How does a small protein hold on to a surface where long, positively charged side chains lie beside exposed hydrophobic ones? Charged groups are costly to take out of water, while hydrophobic groups favor burial. This is the problem posed by a site on the putative DNA-binding transcriptional regulator AlpA from Mycobacteriales.

The target sequence is: MDSELVGAPDLEKLTGTKASTWRYWAMLGTGPASFKLGRRRVWRKVEALAWIAAQEAATSTGGDAA

The starting minibinder, of 92 residues, is: SPLPMYAILVNANGEVDIRRITPPAKPLTVSATAEPDANGKVTVTITVDGKTRTLTADPGDRFVLLISPDGIVDIDEVDDDDEDYAIEEAEQ

This is the structural model for those sequences.
């Protein structure tokens, strides 16, 4: 498995969605899988990107959600 | 609604500063205290509606605190270059 790890600020930089939102979804268990590495929450990048693609696919209506 | 969110800084004196980022939808009591120890660590006690949590930190550490409607608390360390959580000093 690709082991690249990203933090919430990295996800914001990649997507435009605020770091606080990524933490919020992690707290609810509704976002991409994450875990604590020391005192920081991290995501495996491939899992986050796959989750993003799934969200876009689930909500896309002729490109509205894209 | 967005979850209540607070920024927490353990300052150079081993004291804690706390700033509200996202206000709660209903009344919520949040406070933090700090107790430095002889090893240069700081025990931070965070109280949310009377329930306490502790963590061990160093001076200069920054955290974000999110609180669910059920009162579940997530505390996560953040960098000082994260603009959404950047504080130089807590409100005094």
């Amino acid at each position: 498995m690709d082991s690249e790890l990203v933090g919430a600020p990295d996800l914001e930089k990649l997507t435009g969605t605020k770091a606080s939102t990524w933490r919020y979804w992690a707290m609810l268990g509704t976002g991409p899988a994450s875990f604590k590495l020391g005192r920081r929450r991290v995501w495996r990048k491939v899992e986050a990107l796959a989750w993003i693609a799934a969200q876009e696919a689930a909500t896309s209506t002729g490109g509205d959600a894209a | 609604s967005p979850l209540p969110m607070y920024a927490i800084l353990v300052n150079a004196n081993g004291e804690v500063d706390i700033r509200r980022i996202t206000p709660p939808a209903k009344p919520l009591t949040v406070s933090a205290t700090a107790e430095p120890d002889a090893n240069g660590k700081v025990t931070v006690t965070i109280t949310v509606d009377g329930k306490t949590r502790t963590l061990t930190a160093d001076p200069g550490d920054r955290f974000v605190l999110l609180i669910s409607p059920d009162g579940i608390v997530d505390i996560d360390e953040v960098d000082d270059d994260d603009e959404d959580y950047a504080i130089e000093e807590a409100e005094q």

Every structure and outcome here is computed, and none has been tested experimentally. Each step alters the baseline, meaning the best design so far. Changes are always in the binder, which begins without a reliably predicted position on the target.

What does Asp76Ser do? It removes a negative charge from strand 7, where the aspartate has no assignable partners yet.

Result: The variant scores below the start and is dropped. Its placement is also uncertain, so contacts cannot explain the difference.

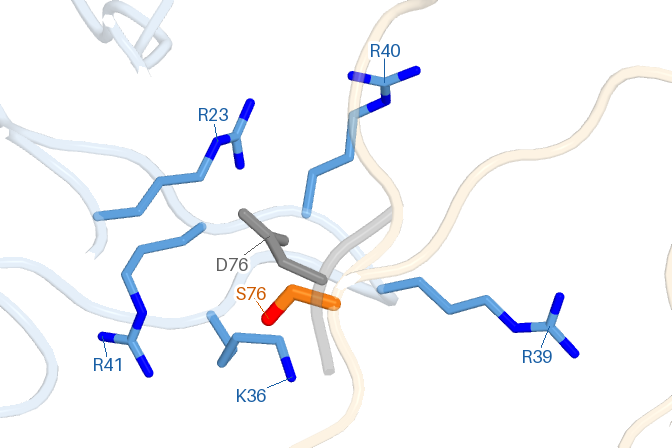
Asp76Ser, with the old side chain gray, the new one orange, and target Arg23, Lys36, Arg39, Arg40 and Arg41 blue. These views use one predicted model apiece and draw its polar contacts as dashes; only those that persist from model to model count as bonds in the text.

What about Asp76Glu, which keeps the same aspartate's charge and adds a methylene group?

Result: This design is predicted to bind more tightly and becomes the baseline. It has a defined placement, with Glu76 forming salt bridges to target Arg23 and Arg41 and resting against target Lys36 and Arg41. The extra reach probably helps the carboxylate meet the arginines.

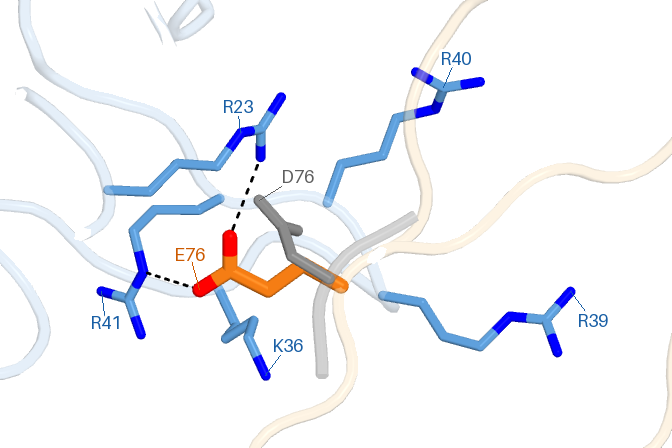
Asp76Glu, with target Arg23, Lys36, Arg39, Arg40 and Arg41.

Binder Phe63, in strand 6, lies against target Arg39. How does Phe63Gln fare?

Result: It scores far below the baseline, and Phe63 stays. The binder no longer has a dependable placement. An aromatic ring may give the arginine a flat surface, or support the binder's fold, in a way that flexible, polar glutamine cannot.

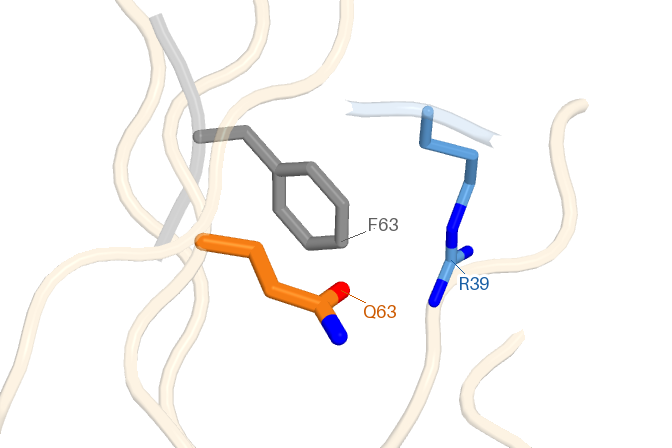
Phe63Gln overlaid on the earlier design's pose, with target Arg39.

What follows from combining Leu3Met, Thr22Ile and Glu83Pro? Loop residue Leu3 touches target Tyr24, Met27 and Leu28, Thr22 in strand 2 has no lasting target contact, and loop residue Glu83 sits near the like charge of target Glu12.

Result: The set is predicted to be advantageous and is carried forward. Met3 keeps target Tyr24 and Met27, Ile22 stays off the interface, and Pro83 meets target Pro9. Binder Asp84 trades a hydrogen bond to target Ser20 for contact with target Ala19 and Arg23, including a salt bridge to the arginine. Relief of charge repulsion is a plausible contributor, though no change is tested alone.

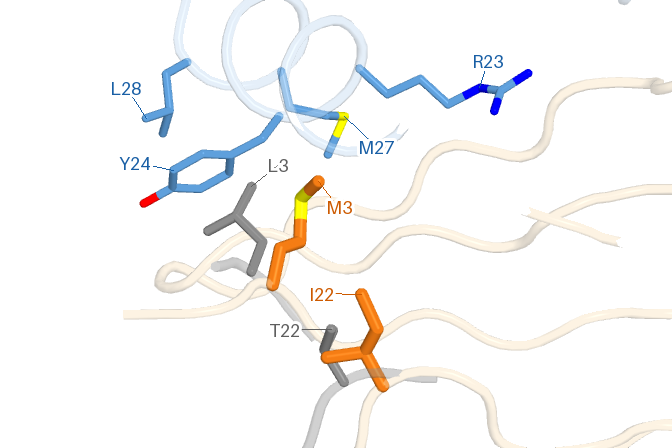
Leu3Met and Thr22Ile, with target Arg23, Tyr24, Met27 and Leu28.

In a binder loop, Asp82 touches target Pro9 and pairs with the charge of target Arg23. What is the effect of Asp82Trp?

Result: The variant is expected to be a much weaker binder and is discarded. Trp82 finds no stable partner, and binder Leu66, Pro83 and Asp84 lose their packing against target Arg23, Pro9 and Ala19, respectively. Binder Pro2, Leu66 and Val78 gain contacts with target Tyr24, Met27 and Arg23, in that order. The shifted packing apparently cannot make up for the lost salt bridge and loop contacts.

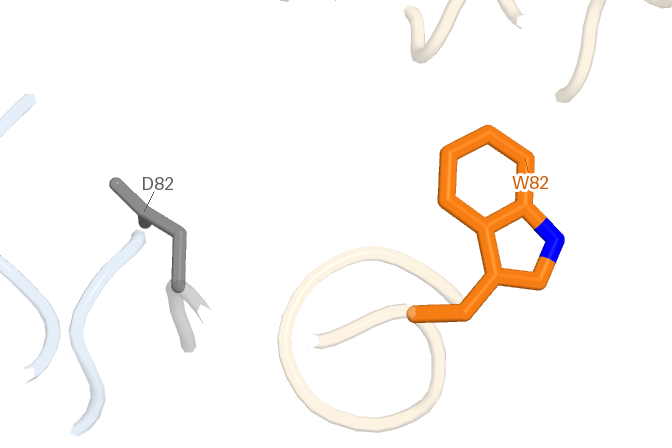
Asp82Trp, with the old binder overlaid on the new pose.

How do Phe63His, Asp74Thr and Glu76Pro behave together? Phe63 now only grazes target Arg39. In strand 7, Asp74 touches target Met27 and forms salt bridges with target Lys36 and Arg41, while Glu76 packs and pairs with target Arg23 and Arg41.

Result: The combination is predicted to be severely damaging and is not kept. The placement becomes uncertain. Removing acids that face a basic patch could explain this, as could putting proline in a strand, but the effects cannot be separated.

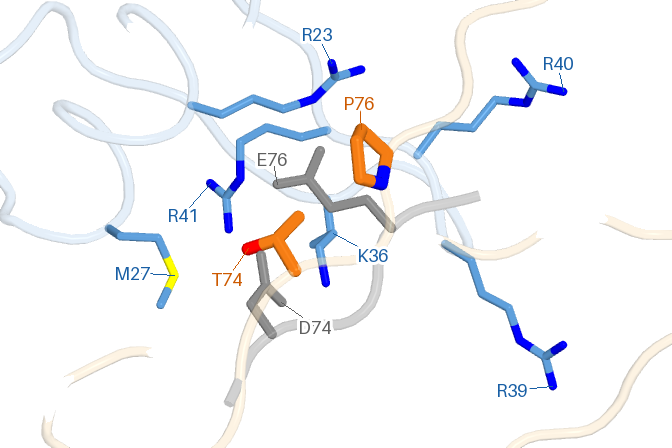
Glu76Pro and Asp74Thr overlaid on the earlier pose, with target Arg23, Met27, Lys36 and Arg39 to Arg41.

Binder Leu28 sits in a loop with no persistent target contact. What does Leu28Ile do?

Result: It scores above the baseline and is adopted. Ile28 has no persistent contact either, so the interface offers no explanation.

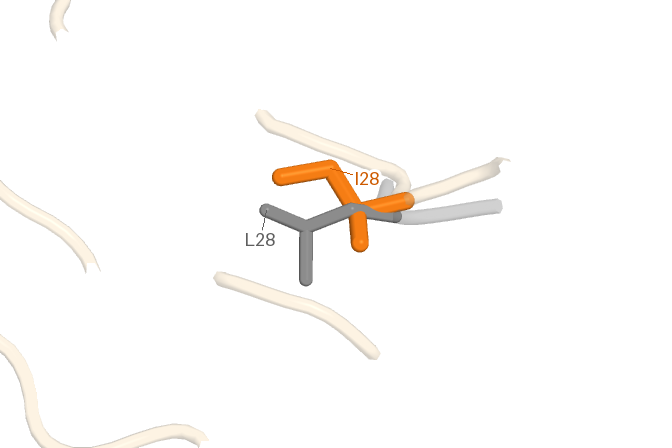
Leu28Ile in the binder, with no target residue near enough to draw.

Binder Val64, in strand 6, rests against target Arg23. What happens with the larger side chain of Val64Leu?

Result: The design is expected to be a stronger binder and becomes the baseline. Leu64 still meets target Arg23, while binder Glu76 loses its packing and salt bridge with target Arg41. Leucine may fit better along the arginine's hydrocarbon stem.

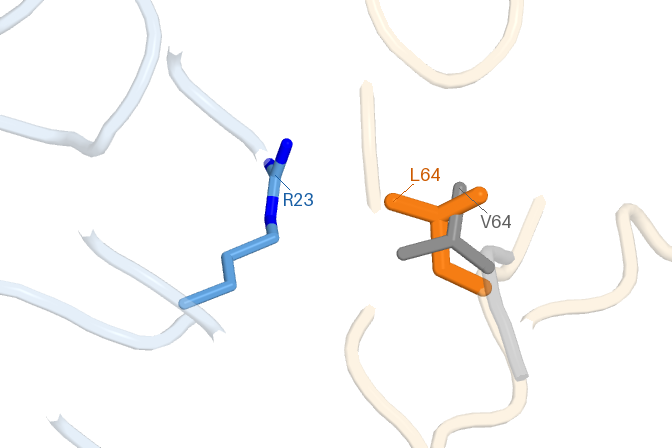
Val64Leu, with target Arg23.

What comes of Ala25Pro, Ile46Val and Thr56Ile? Neither Ala25, in a loop, nor Ile46, in strand 4, holds a target contact. Thr56, in strand 5, makes a backbone hydrogen bond to target Arg39.

Result: The changes are predicted to be tolerated, with no clear gain, and the baseline stands. Pro25 and Val46 remain off the interface. Ile56 keeps the hydrogen bond, as suits an interaction made by the main chain.

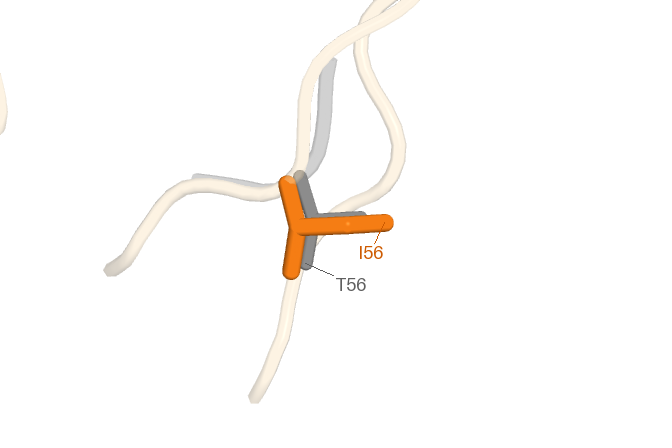
Thr56Ile, in the variant that also carries Ala25Pro and Ile46Val.

Suppose Thr56Ile comes with Pro2Lys, at a loop position without a regular target partner. How does that pair fare?

Result: It scores about level with the baseline and is not kept. Lys2 finds no partner, and Ile56 retains the backbone bond. Binder Glu77 loses its salt bridge to target Arg40 at no evident net cost.

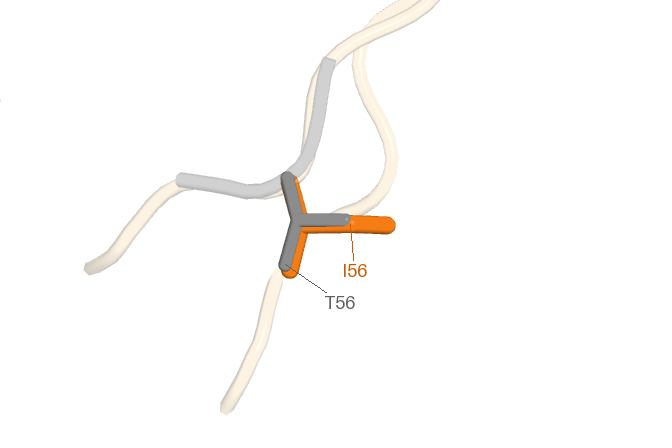
Thr56Ile, in the variant that also carries Pro2Lys.

And what if Thr56Ile is paired with Arg20Pro, which replaces a strand 2 residue that does not engage the target?

Result: Predicted binding is essentially unchanged, and neither change is retained. Pro20 makes no lasting contact, and the bond to target Arg39 survives. Threonine and isoleucine appear about equally suitable at binder position 56.

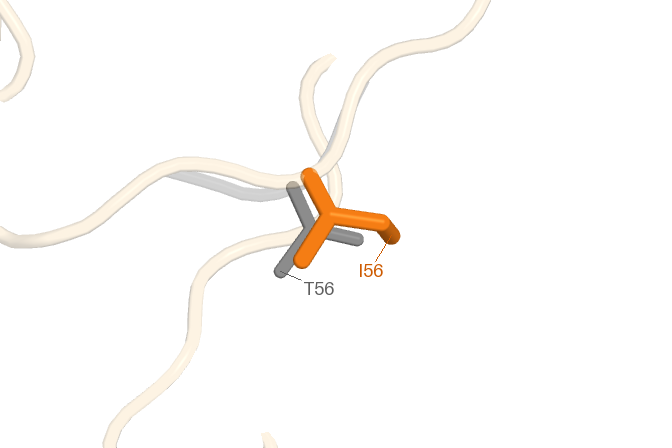
Thr56Ile, in the variant that also carries Arg20Pro.

What do Leu55Arg, Ile67Met and Glu76Asp do together? Leu55 in strand 5 brushes target Arg39, Ile67 in strand 6 brushes target Met27, and Glu76 packs and forms a salt bridge with target Arg23.

Result: The variant is predicted to bind more weakly and is set aside. Arg55 lies near the like charge of target Lys36, and Met67 has no stable contact. Asp76 still pairs with target Arg23, and it also touches target Arg41 and hydrogen bonds to its backbone. Aspartate can therefore engage the site in this setting, and the loss could reflect repulsion, poorer packing or the shorter acid.

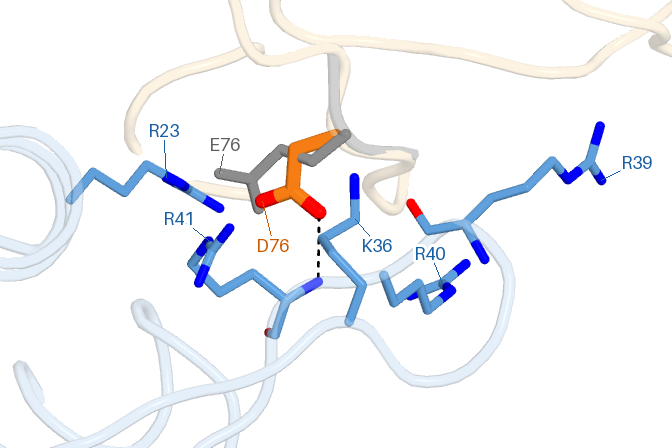
Glu76Asp, with target Arg23, Lys36, Arg39, Arg40 and Arg41.

Binder Ile72, in strand 7, lightly touches target Met27, and loop residue Ile87 has no consistent partner. How do Ile72Lys and Ile87Lys fare?

Result: The pair scores above the baseline and is carried forward. Lys72 grazes target Met27, and Lys87 just reaches target Ser20. Such faint contacts do not explain the gain, though lysine may suit these positions better if they are exposed to water.

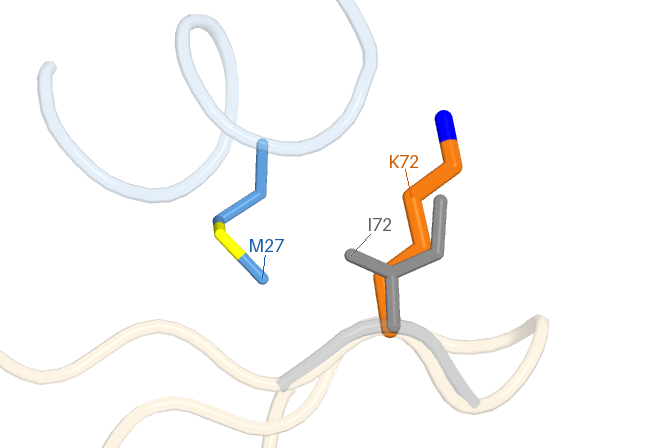
Ile72Lys, with target Met27.

Binder Val78, in a loop, makes glancing contact with target Arg23 and Arg40. What is the effect of Val78Leu?

Result: The variant is predicted to bind far more weakly, so Val78 stays. Leu78 makes the same light contacts, and binder Glu76 regains its salt bridge to target Arg41. However, binder Met3 comes away from target Arg23, and binder Leu66 from target Met27. The added bulk may disturb packing elsewhere in the interface.

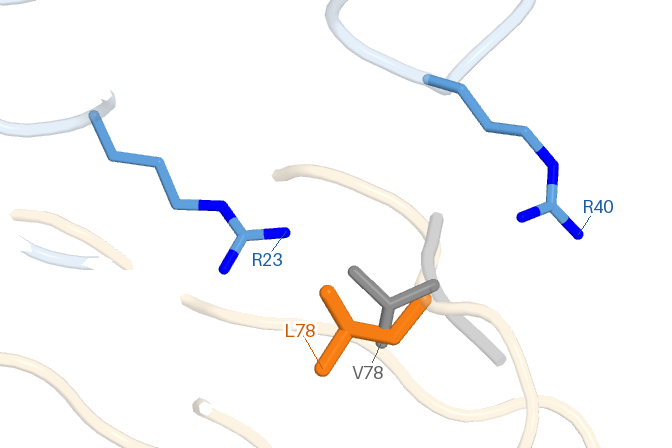
Val78Leu, with target Arg23 and Arg40.

What does Asp84Ser do? This loop aspartate rests against target Ala19 and Ser20, hydrogen bonds to the latter's backbone and forms a salt bridge with target Arg23.

Result: The change is predicted to be damaging, and Asp84 is retained. Ser84 keeps the backbone bond but loses the packing and offers target Arg23 only a hydrogen bond. Binder Met3 also loses contact with that arginine. A neutral hydroxyl is probably a poorer partner here than a carboxylate.

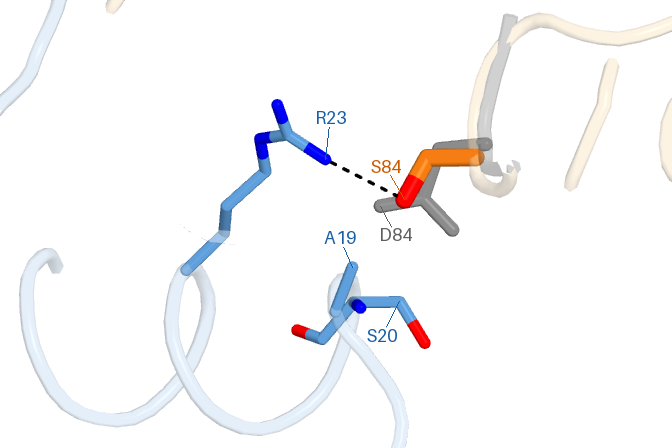
Asp84Ser, with target Ala19, Ser20 and Arg23.

Binder Glu76 lies against target Arg23 and pairs with its charge. What happens with Glu76Trp?

Result: It scores far below the baseline and is rejected, with no reliable placement remaining. Tryptophan can stack on arginine, but here its bulk and lack of charge seem to outweigh that possibility.

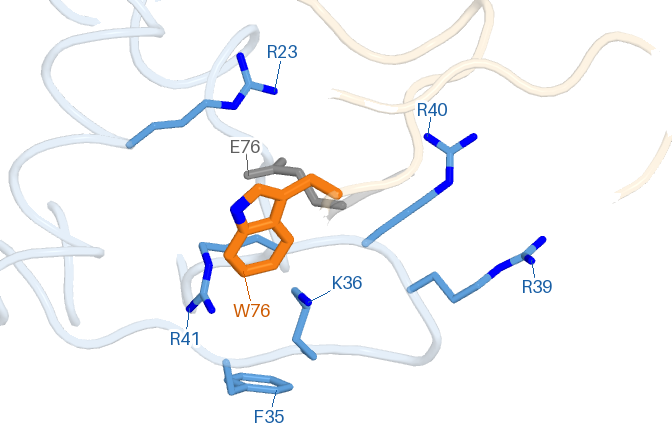
Glu76Trp overlaid on the earlier pose, with target Arg23, Phe35, Lys36 and Arg39 to Arg41.

The best design overall carries Leu3Met, Thr22Ile, Leu28Ile, Val64Leu, Ile72Lys, Asp76Glu, Glu83Pro and Ile87Lys. It scores far above the start, and its interface is predicted with confidence.

Its sequence is: SPMPMYAILVNANGEVDIRRIIPPAKPITVSATAEPDANGKVTVTITVDGKTRTLTADPGDRFLLLISPDGKVDIEEVDDDDPDYAKEEAEQ

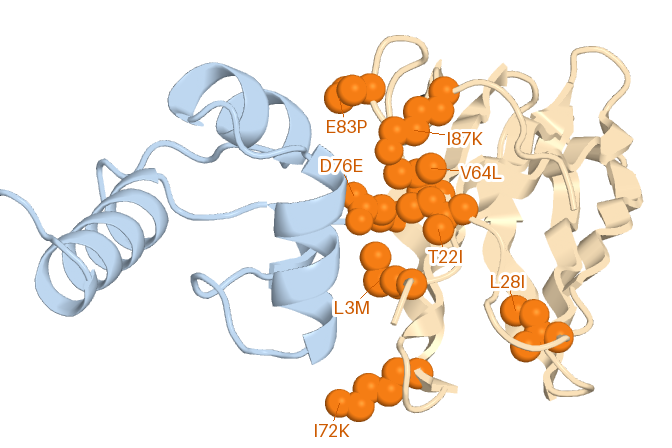
The final complex, with the target pale blue, the binder pale orange and side chains that differ from the start as orange spheres.

The predictions favor a binder that meets the target's positive charges with acids. Binder Glu76, Asp82 and Asp84 surround target Arg23, and each neutral replacement tried at these positions scores lower, with glutamate the preferred acid at 76. Binder Asp74 pairs with target Lys36 and Arg41, while binder Asp61, Glu77 and Asp79 engage target Arg39, Arg40 or both, although none of these acids is tested alone. The backbones of binder Thr56, Ile75 and Glu77 add hydrogen bonds.

Around the charges, the predictions favor closely fitted nonpolar side chains: aromatic Phe63 against target Arg39, Leu64 against target Arg23, and compact valine at binder position 78. In the modelled complex, binder Met3, Leu66 and Pro69 cover the target's Tyr24, Met27 and Leu28 patch, and uncharged Pro83 meets target Pro9 and Glu12. The predictions argue against tryptophan at binder positions 76 or 82, glutamine at 63 and leucine at 78, and more tentatively against placing like charges beside target Glu12 or Lys36.